# Nanobody design against bacterial ribosomal protein bS16

Target, small ribosomal subunit protein bS16: MLKLRLTRLGRKKQPVYRIVAMEALGKRDGKAVAYLGTFNPLFAENQVKVNEEEVLKFLSNGAQPTQTVKSLLVKTGTWAKFEESKRK

Starting nanobody (VHH), numbered sequentially along the chain: QVQLQESGGGLVQAGGSLRLSCAASGRTSSIAAMGWFRQAPGKEREFVATVSWSGGRTVYADFVKGRFTLSRDNAKNMVYLQMNSLKPEDTAVYYCGAYVEIRYGSYYELLIYWGQGTQVTVSS

Computed backbone of the complex, before any changes:
Amino acid sequence: MLKLRLTRLGRKKQPVYRIVAMEALGKRDGKAVAYLGTFNPLFAENQVKVNEEEVLKFLSNGAQPTQTVKSLLVKTGTWAKFEESKRK
Amino acid sequence: QVQLQESGGGLVQAGGSLRLSCAASGRTSSIAAMGWFRQAPGKEREFVATVSWSGGRTVYADFVKGRFTLSRDNAKNMVYLQMNSLKPEDTAVYYCGAYVEIRYGSYYELLIYWGQGTQVTVSS
Repeated sequence: MLKLRLTRLGRKKQPVYRIVAMEALGKRDGKAVAYLGTFNPLFAENQVKVNEEEVLKFLSNGAQPTQTVKSLLVKTGTWAKFEESKRK
Repeated sequence: QVQLQESGGGLVQAGGSLRLSCAASGRTSSIAAMGWFRQAPGKEREFVATVSWSGGRTVYADFVKGRFTLSRDNAKNMVYLQMNSLKPEDTAVYYCGAYVEIRYGSYYELLIYWGQGTQVTVSS
């Protein structure tokens, strides 16, 4: 079961994160199977960058975002596209 | 588990100043960053300024350019936004936000908490 989660990119004083797909059962030692974007709360613009096509692919295959990642995908409009794709 | 309370909003004439405050309470030891966002009617919430909690690094939106100053008081779990040279375009509800990390070994959950917002109105 894949989840969409954040990993930390920045040093201790730099809260910069990567959005990844990873296996839920390997939560402590999990390996990312895909890198899907970045989130930097210290950016003035474009705090969230996502590879929307890859994100939609993982979502359609049943990957579950954490609450944090879902909120980021709502901000980018990617979640709305996923919800629309389910109506077909 | 983090609560945020904004204060300091109000009505001010163009060119005036206001100082916004945000108090964090609850499990504040895991705060990674705090900042301010704003939302005018009919618009999306937009970034204003943030500060990293441990390093003190601040970032401002381009429209701020020298008019607003973000500061923090870690002992009181407070951030402040000093807003000078206010323009009618700055009229919005200002929201305090806090990013809280929960660490699970090599990955993180990052929760964001919002205050109820404080209204800033700048008359011409």

The structures and binding effects below are a model's plausible estimates, and none has been measured.

## Step 1: A33I

Binder Ala33, in CDR1, only grazes target Leu42. With isoleucine here, the design outperforms the starting nanobody in silico and becomes the parent.

Ile33 packs against target Pro15 and Pro41, so the larger side chain probably fills a nonpolar gap between two loops. The pose also shifts: binder Arg57, Glu101 and Ile112 gain contacts, while Tyr99, Ser106 and Tyr108 each lose one. The benefit may therefore extend beyond local packing.

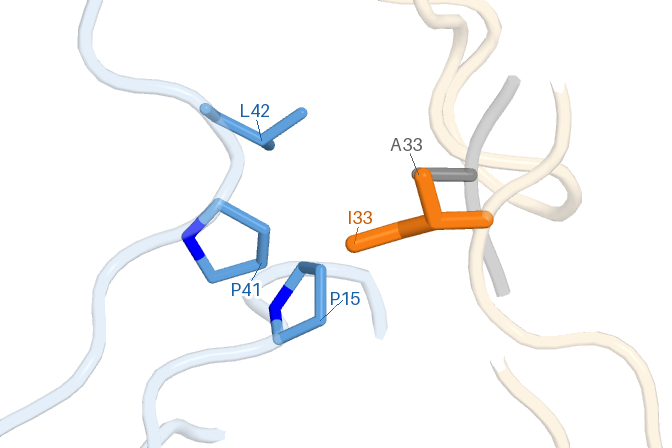
A33I beside target Pro15, Pro41 and Leu42, with the old side chain in gray, the new one in orange and target residues in blue. Dashes in these pictures mark polar contacts in a single prediction; only those that persist from model to model count as bonds in the text.

## Step 2: L110F

In CDR3, binder Leu110 rests on target Leu6, Tyr17 and Phe39, and its backbone hydrogen-bonds to target Thr68. The mutant is predicted to bind worse, so leucine stays.

No reliable pose emerges. Phenylalanine is hydrophobic too, but its rigid ring may be a poor fit for this patch.

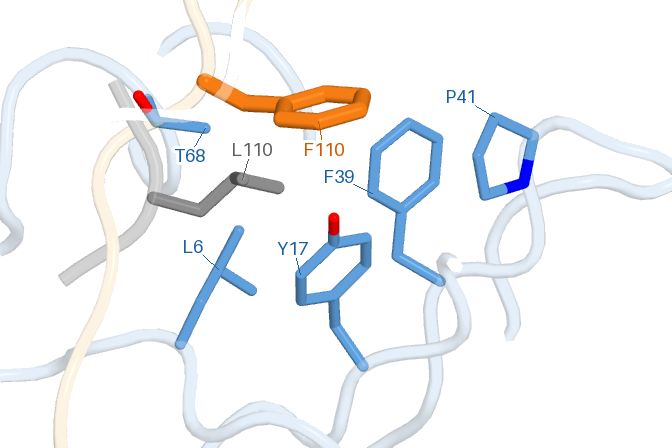
L110F among target Leu6, Tyr17, Phe39, Pro41 and Thr68.

## Step 3: I112L

Binder Ile112, also in CDR3, makes backbone hydrogen bonds to target Gln67 and Thr68. The leucine variant scores level with the parent and is not adopted.

Leu112 has no persistent target contact, and binder Arg57 and Glu101 lose their packing on target Leu42 and Arg8. These contacts apparently add little to the prediction.

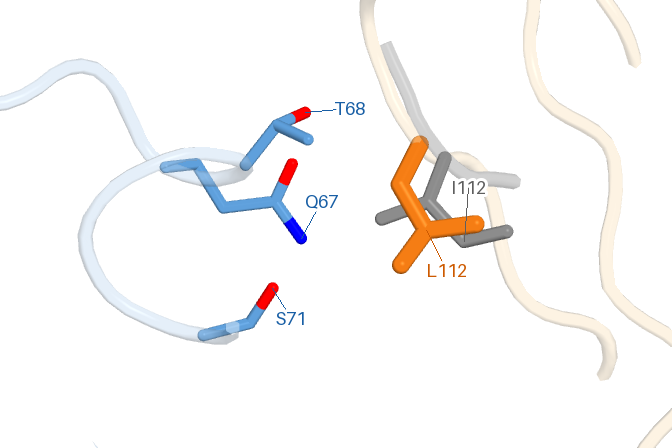
I112L near target Gln67, Thr68 and Ser71.

## Step 4: L110Y

Tyrosine replaces binder Leu110 at the patch formed by target Leu6, Tyr17 and Phe39. This design scores far below the parent and is dropped.

It cannot be placed with confidence. Tyrosine has the ring of phenylalanine plus a hydroxyl, which may be costly to bury in nonpolar surroundings.

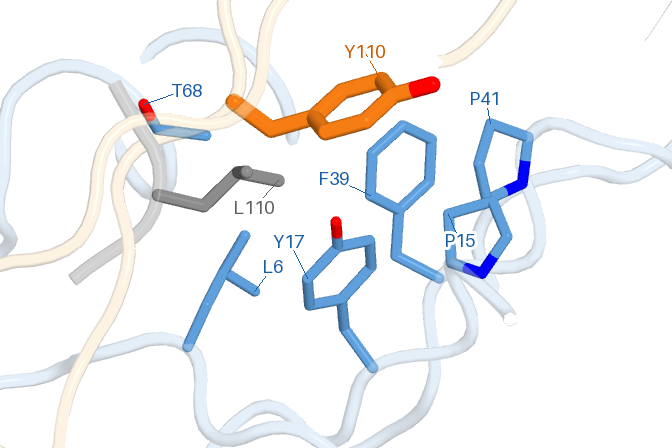
L110Y with target Leu6, Pro15, Tyr17, Phe39, Pro41 and Thr68.

## Step 5: L110R

The same binder leucine, packed on target Leu6, Tyr17 and Phe39, becomes arginine. Predicted binding is much worse, and the parent stands.

Again there is no dependable pose. A long, charged side chain likely suits this hydrophobic patch poorly, and the nearby target Arg8 could repel it.

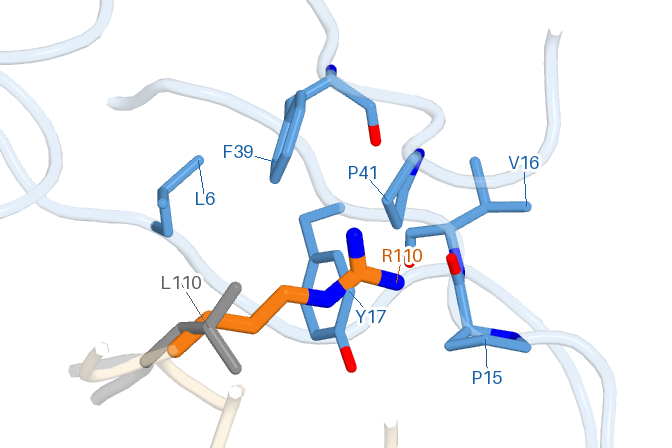
L110R overlaid on the parent's pose, with target Leu6, Tyr17, Phe39 and Pro41.

## Step 6: E101W

Binder Glu101, in CDR3, forms a salt bridge with target Arg8 and a hydrogen bond with target Tyr17, and packs against both. The tryptophan mutant underperforms by a wide margin in silico and is discarded.

Its placement is uncertain. Tryptophan adds bulk and cannot pair with arginine's charge, which suggests that the carboxylate is an anchor.

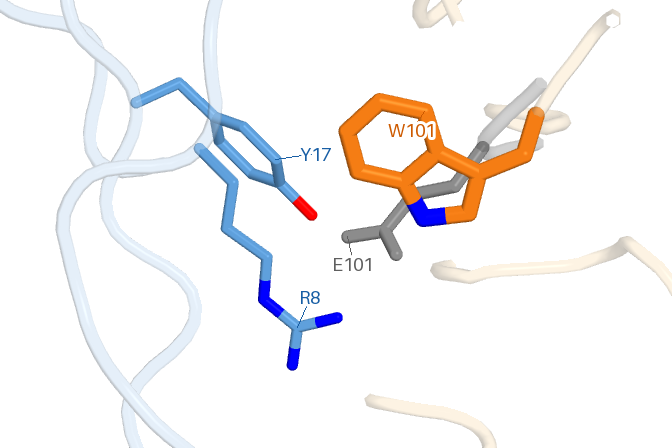
E101W next to target Arg8 and Tyr17.

## Step 7: Y107F

Binder Tyr107, in CDR3, lies against target Met22. Removing its hydroxyl gives a design that is predicted to bind better, and this becomes the parent, carrying A33I + Y107F.

Phe107 keeps the Met22 contact and adds target Gly30. Nearby, binder Leu110 trades its backbone hydrogen bond with target Thr68 for a main-chain pairing with target Leu6. A wholly nonpolar ring may sit more comfortably here and let CDR3 settle against the target's strand.

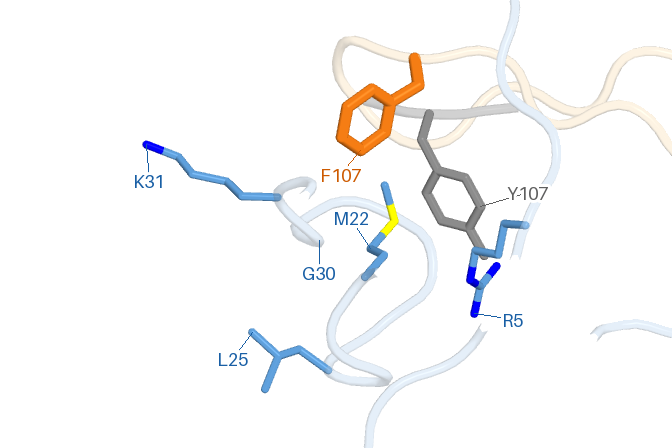
Y107F with target Arg5, Met22, Leu25, Gly30 and Lys31.

## Step 8: S54W

In CDR2, binder Ser54 makes only glancing contact with target Lys12 and Lys13. Tryptophan scores above the parent and is carried forward, giving A33I + S54W + Y107F.

Trp54 packs on target Lys13 and Pro15. Its broad indole ring can cover both a proline ring and the hydrocarbon stem of a lysine, so it probably buries surface that serine leaves exposed.

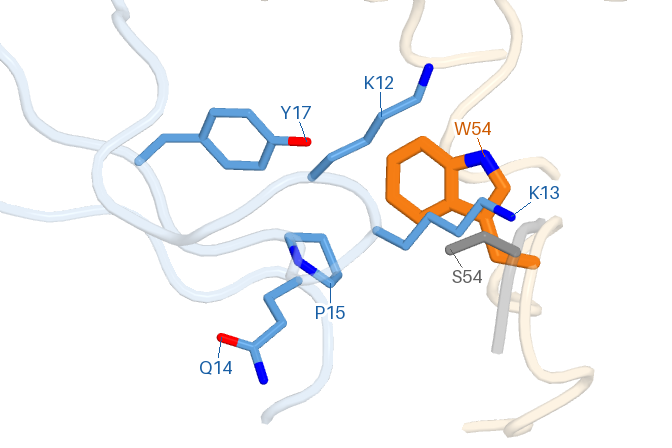
S54W alongside target Lys12, Lys13, Gln14, Pro15 and Tyr17.

## Step 9: T50N

Binder Thr50, in CDR2, just brushes target Pro41. The asparagine variant underperforms the parent in silico and is set aside.

Asn50 does form a hydrogen bond to the Pro41 backbone, and binder Val59 and Glu101 gain packing on target Phe43 and Arg8. Binder framework residue Glu44 loses target Val74. The contacts do not clearly explain the decline, though the new bond may not repay the cost of stripping water from an amide.

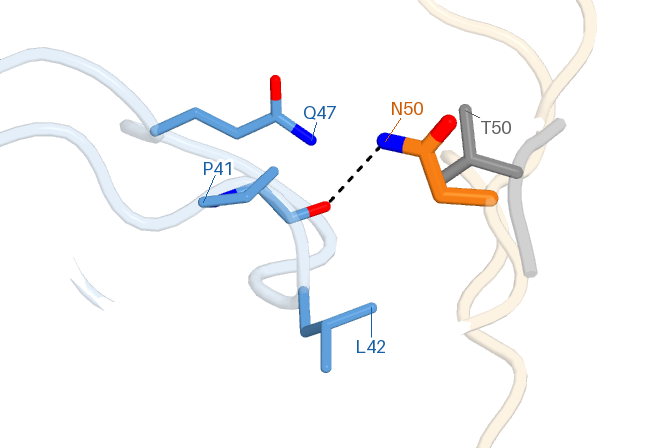
T50N near target Pro41, Leu42 and Gln47.

## Step 10: V59I

Binder Val59, in CDR2, sits on target Leu42 and Ala44, and isoleucine lengthens it by one carbon. The mutant is predicted to bind far worse, so valine is retained.

Ile59 touches the same two residues, leaving the drop unexplained by contacts. There may simply be no spare room against this loop.

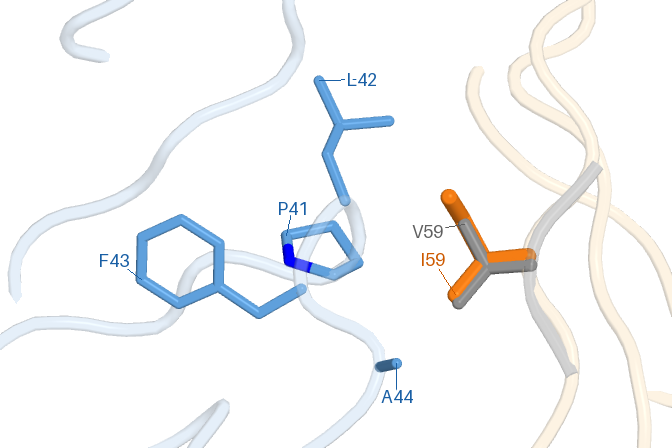
V59I against target Pro41, Leu42, Phe43 and Ala44.

## Step 11: F107E

In the current parent, binder Phe107 packs on target Thr7 and Met22. Glutamate scores below it and is not kept.

Glu107 leaves Met22 and hardly reaches Thr7. New packing by binder Trp54, Glu101 and Tyr104 does not compensate. Since phenylalanine does better than both tyrosine and glutamate, this spot seems to prefer a nonpolar surface.

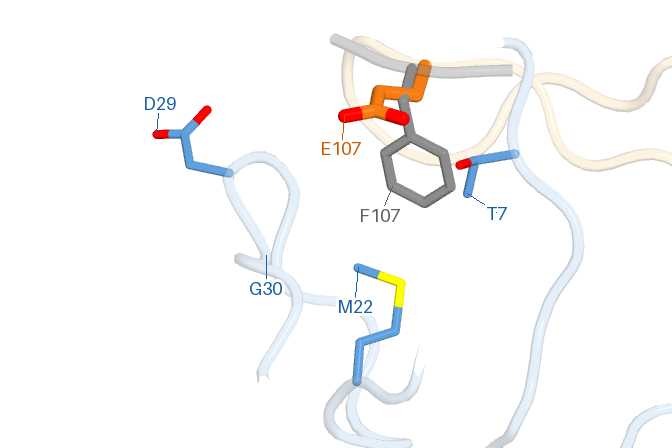
F107E with target Thr7, Met22, Asp29 and Gly30.

## Step 12: E101W

This mutation returns on the updated parent, where binder Glu101 still pairs with target Arg8 and both hydrogen-bonds to and packs on target Tyr17. Once more it scores far below the parent and is rejected.

The model finds no convincing pose. The added packing at binder positions 54 and 107 apparently cannot stand in for the glutamate's polar interactions.

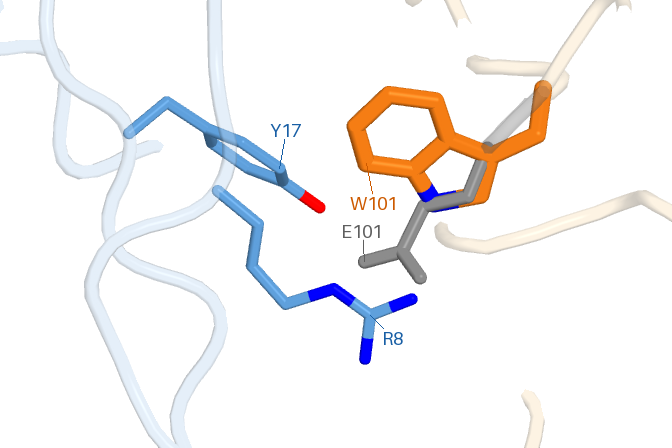
E101W in the updated parent, beside target Arg8 and Tyr17.

## Step 13: I33L

Binder Ile33 now contacts target Pro15, Pro41 and Leu42. Its isomer leucine underperforms heavily in silico, and isoleucine remains.

Leu33 keeps both prolines but loses Leu42. Binder Ser52 also loses target Leu42, and binder Trp54 loses target Lys13, despite gains at binder Glu101 and Leu110. The position of the branch likely matters: isoleucine branches next to the backbone and may both fill the gap and support CDR2.

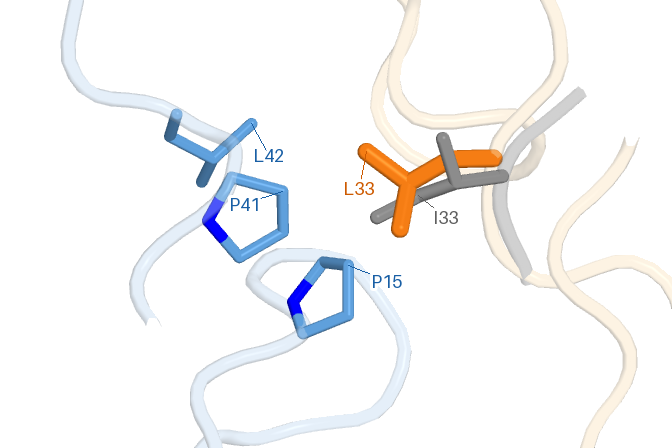
I33L among target Pro15, Pro41 and Leu42.

## Step 14: Y108P

Binder Tyr108, in CDR3, packs on target Arg8 and shares a main-chain hydrogen bond with it. With proline, predicted binding falls sharply, and the parent is unchanged.

Pro108 still touches Arg8, but the hydrogen bond is gone. Binder Leu110 loses its pairing with target Leu6, and binder Glu109 its packing on target Arg5, while backbone bonds form to target Gln67 and Thr68. Proline lacks an amide hydrogen and restricts the backbone, so it probably disrupts the alignment of CDR3 with this strand.

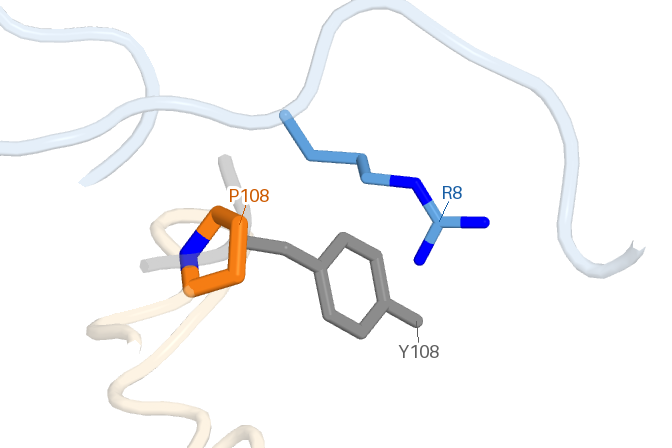
Y108P at target Arg8.

## Step 15: Y99D

Binder Tyr99, in CDR3, leans on target Phe39. Aspartate is predicted to bind much worse and goes no further.

No trustworthy pose is obtained. The mutation likely removes nonpolar cover from Phe39 and leaves a charge in hydrophobic surroundings.

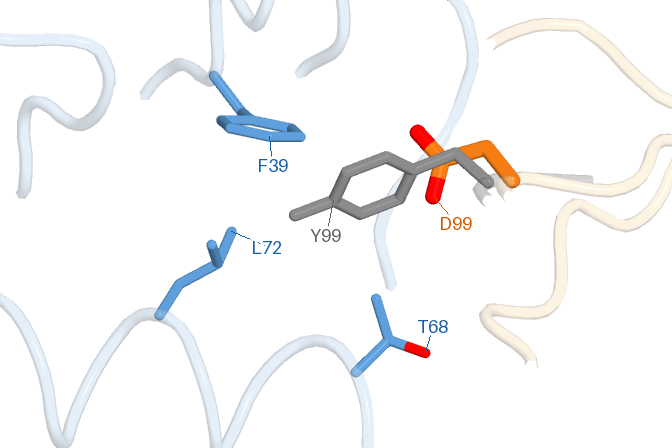
Y99D overlaid on the parent's pose, with target Phe39, Thr68 and Leu72.

## Step 16: I33P

Proline takes the place of binder Ile33, which spans target Pro15, Pro41 and Leu42. The result scores far below the parent and is dropped.

Pro33 retains Pro41 and Leu42, while binder Ala32 takes over Pro15 in a shifted pose. Binder Tyr108 switches its backbone partner from target Arg8 to Leu6, and binder Glu44 and Glu109 lose packing. Alongside the alanine and leucine results, this suggests that the site needs isoleucine's particular shape.

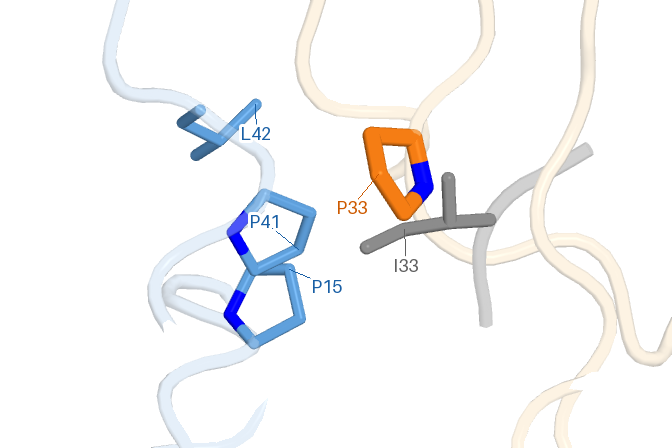
I33P with target Pro15, Pro41 and Leu42.

## Step 17: L110K

Binder Leu110 pairs with the backbone of target Leu6 and packs on target Leu6, Tyr17 and Phe39. In silico, lysine underperforms by a large margin, so leucine stays.

The pose is unresolved. Two aromatic and two basic replacements have now scored below leucine, consistent with a patch that favors a compact aliphatic side chain.

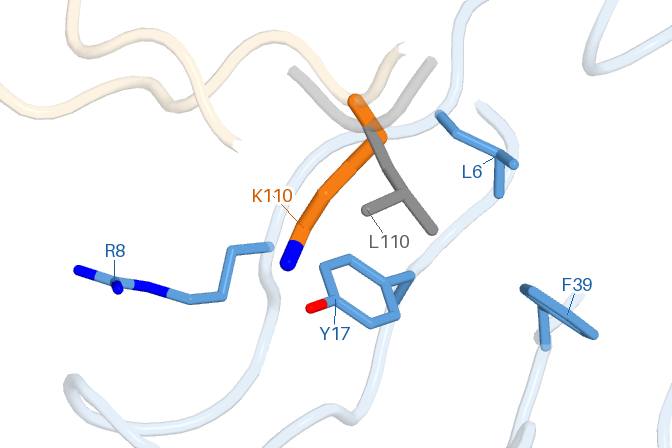
L110K overlaid on the parent's pose, with target Leu6, Arg8, Tyr17 and Phe39.

## Step 18: Y99L

Leucine replaces binder Tyr99, the neighbor of target Phe39. Predicted binding is essentially unchanged, and the parent keeps its tyrosine.

The pose shifts, and Leu99 packs on target Pro41 instead. Binder Ala32, Trp54 and Glu101 gain contacts as Glu44, Tyr108 and Glu109 lose some. Set against aspartate, this suggests that position 99 needs hydrophobic bulk but not necessarily a ring.

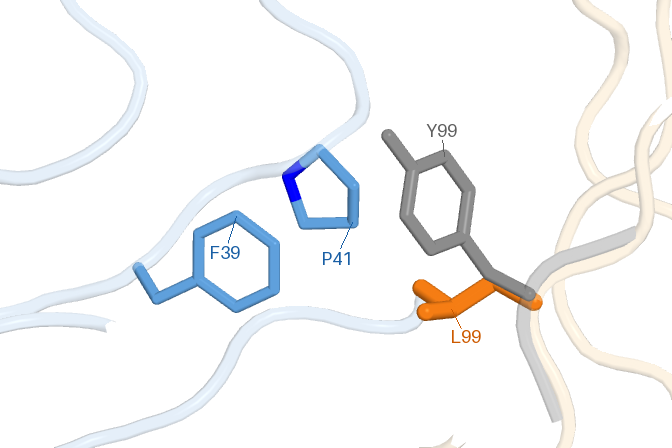
Y99L with target Phe39 and Pro41, showing the parent overlaid on the new pose.

## Step 19: R57Y

Binder Arg57, in CDR2, packs against target Leu42. The tyrosine mutant scores far below the parent and is not adopted.

Tyr57 also packs on Leu42, so the local contacts offer no explanation. Farther away, binder Tyr108 loses its backbone bond to target Arg8, and binder Glu44 and Glu109 lose packing, while binder Trp54 and Leu110 each gain a contact. The cost may lie in this wider rearrangement.

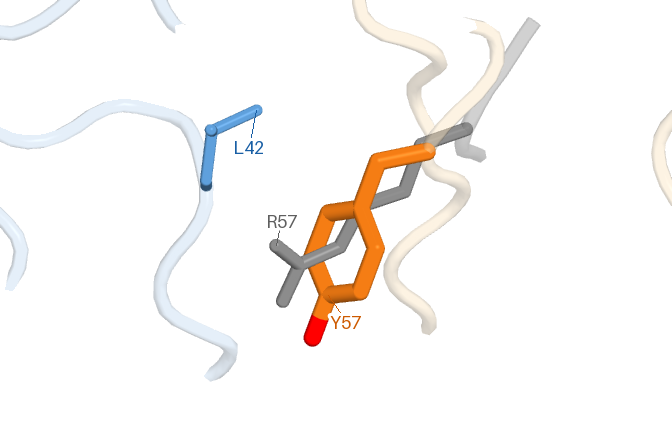
R57Y beside target Leu42.

## The best design and what bS16 favors

The best design is A33I + S54W + Y107F, from step 8. It is predicted to bind far better than the starting nanobody, with moderate confidence in the modelled interface.

Final sequence: QVQLQESGGGLVQAGGSLRLSCAASGRTSSIAIMGWFRQAPGKEREFVATVSWWGGRTVYADFVKGRFTLSRDNAKNMVYLQMNSLKPEDTAVYYCGAYVEIRYGSFYELLIYWGQGTQVTVSS

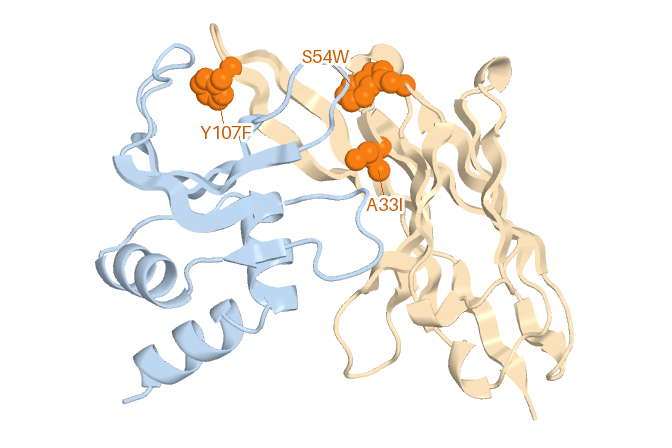
The whole final complex, with the target in pale blue, the binder in pale orange and the side chains that differ from the start as orange spheres.

On the target's loops, the predictions favor closely fitted hydrophobic packing. Binder Ile33 spans target Pro15, Pro41 and Leu42, binder Trp54 covers target Lys13 and Pro15, and binder Val59 meets target Leu42 and Ala44. Shape counts, since even I33L and V59I carry large predicted penalties. Binder Thr50 and Arg57 are also preferred over the single alternative tried at each.

On the target's strands, the predictions favor a CDR3 that combines packing with specific polar bonds. It needs a carboxylate at 101 for target Arg8 and Tyr17, leucine at 110 for target Leu6, Tyr17 and Phe39, and a nonpolar ring at 107 for target Thr7 and Met22. Binder positions 108 and 110 pair with the target's backbone, and binder Glu109 forms a salt bridge with target Arg5, though that residue is never varied. There is some freedom at binder position 99, which accepts tyrosine or leucine, and at 112, which accepts isoleucine or leucine.

The predictions argue against charges at binder positions 99, 107 and 110, aromatic rings at 101 and 110, and proline at 33 or 108.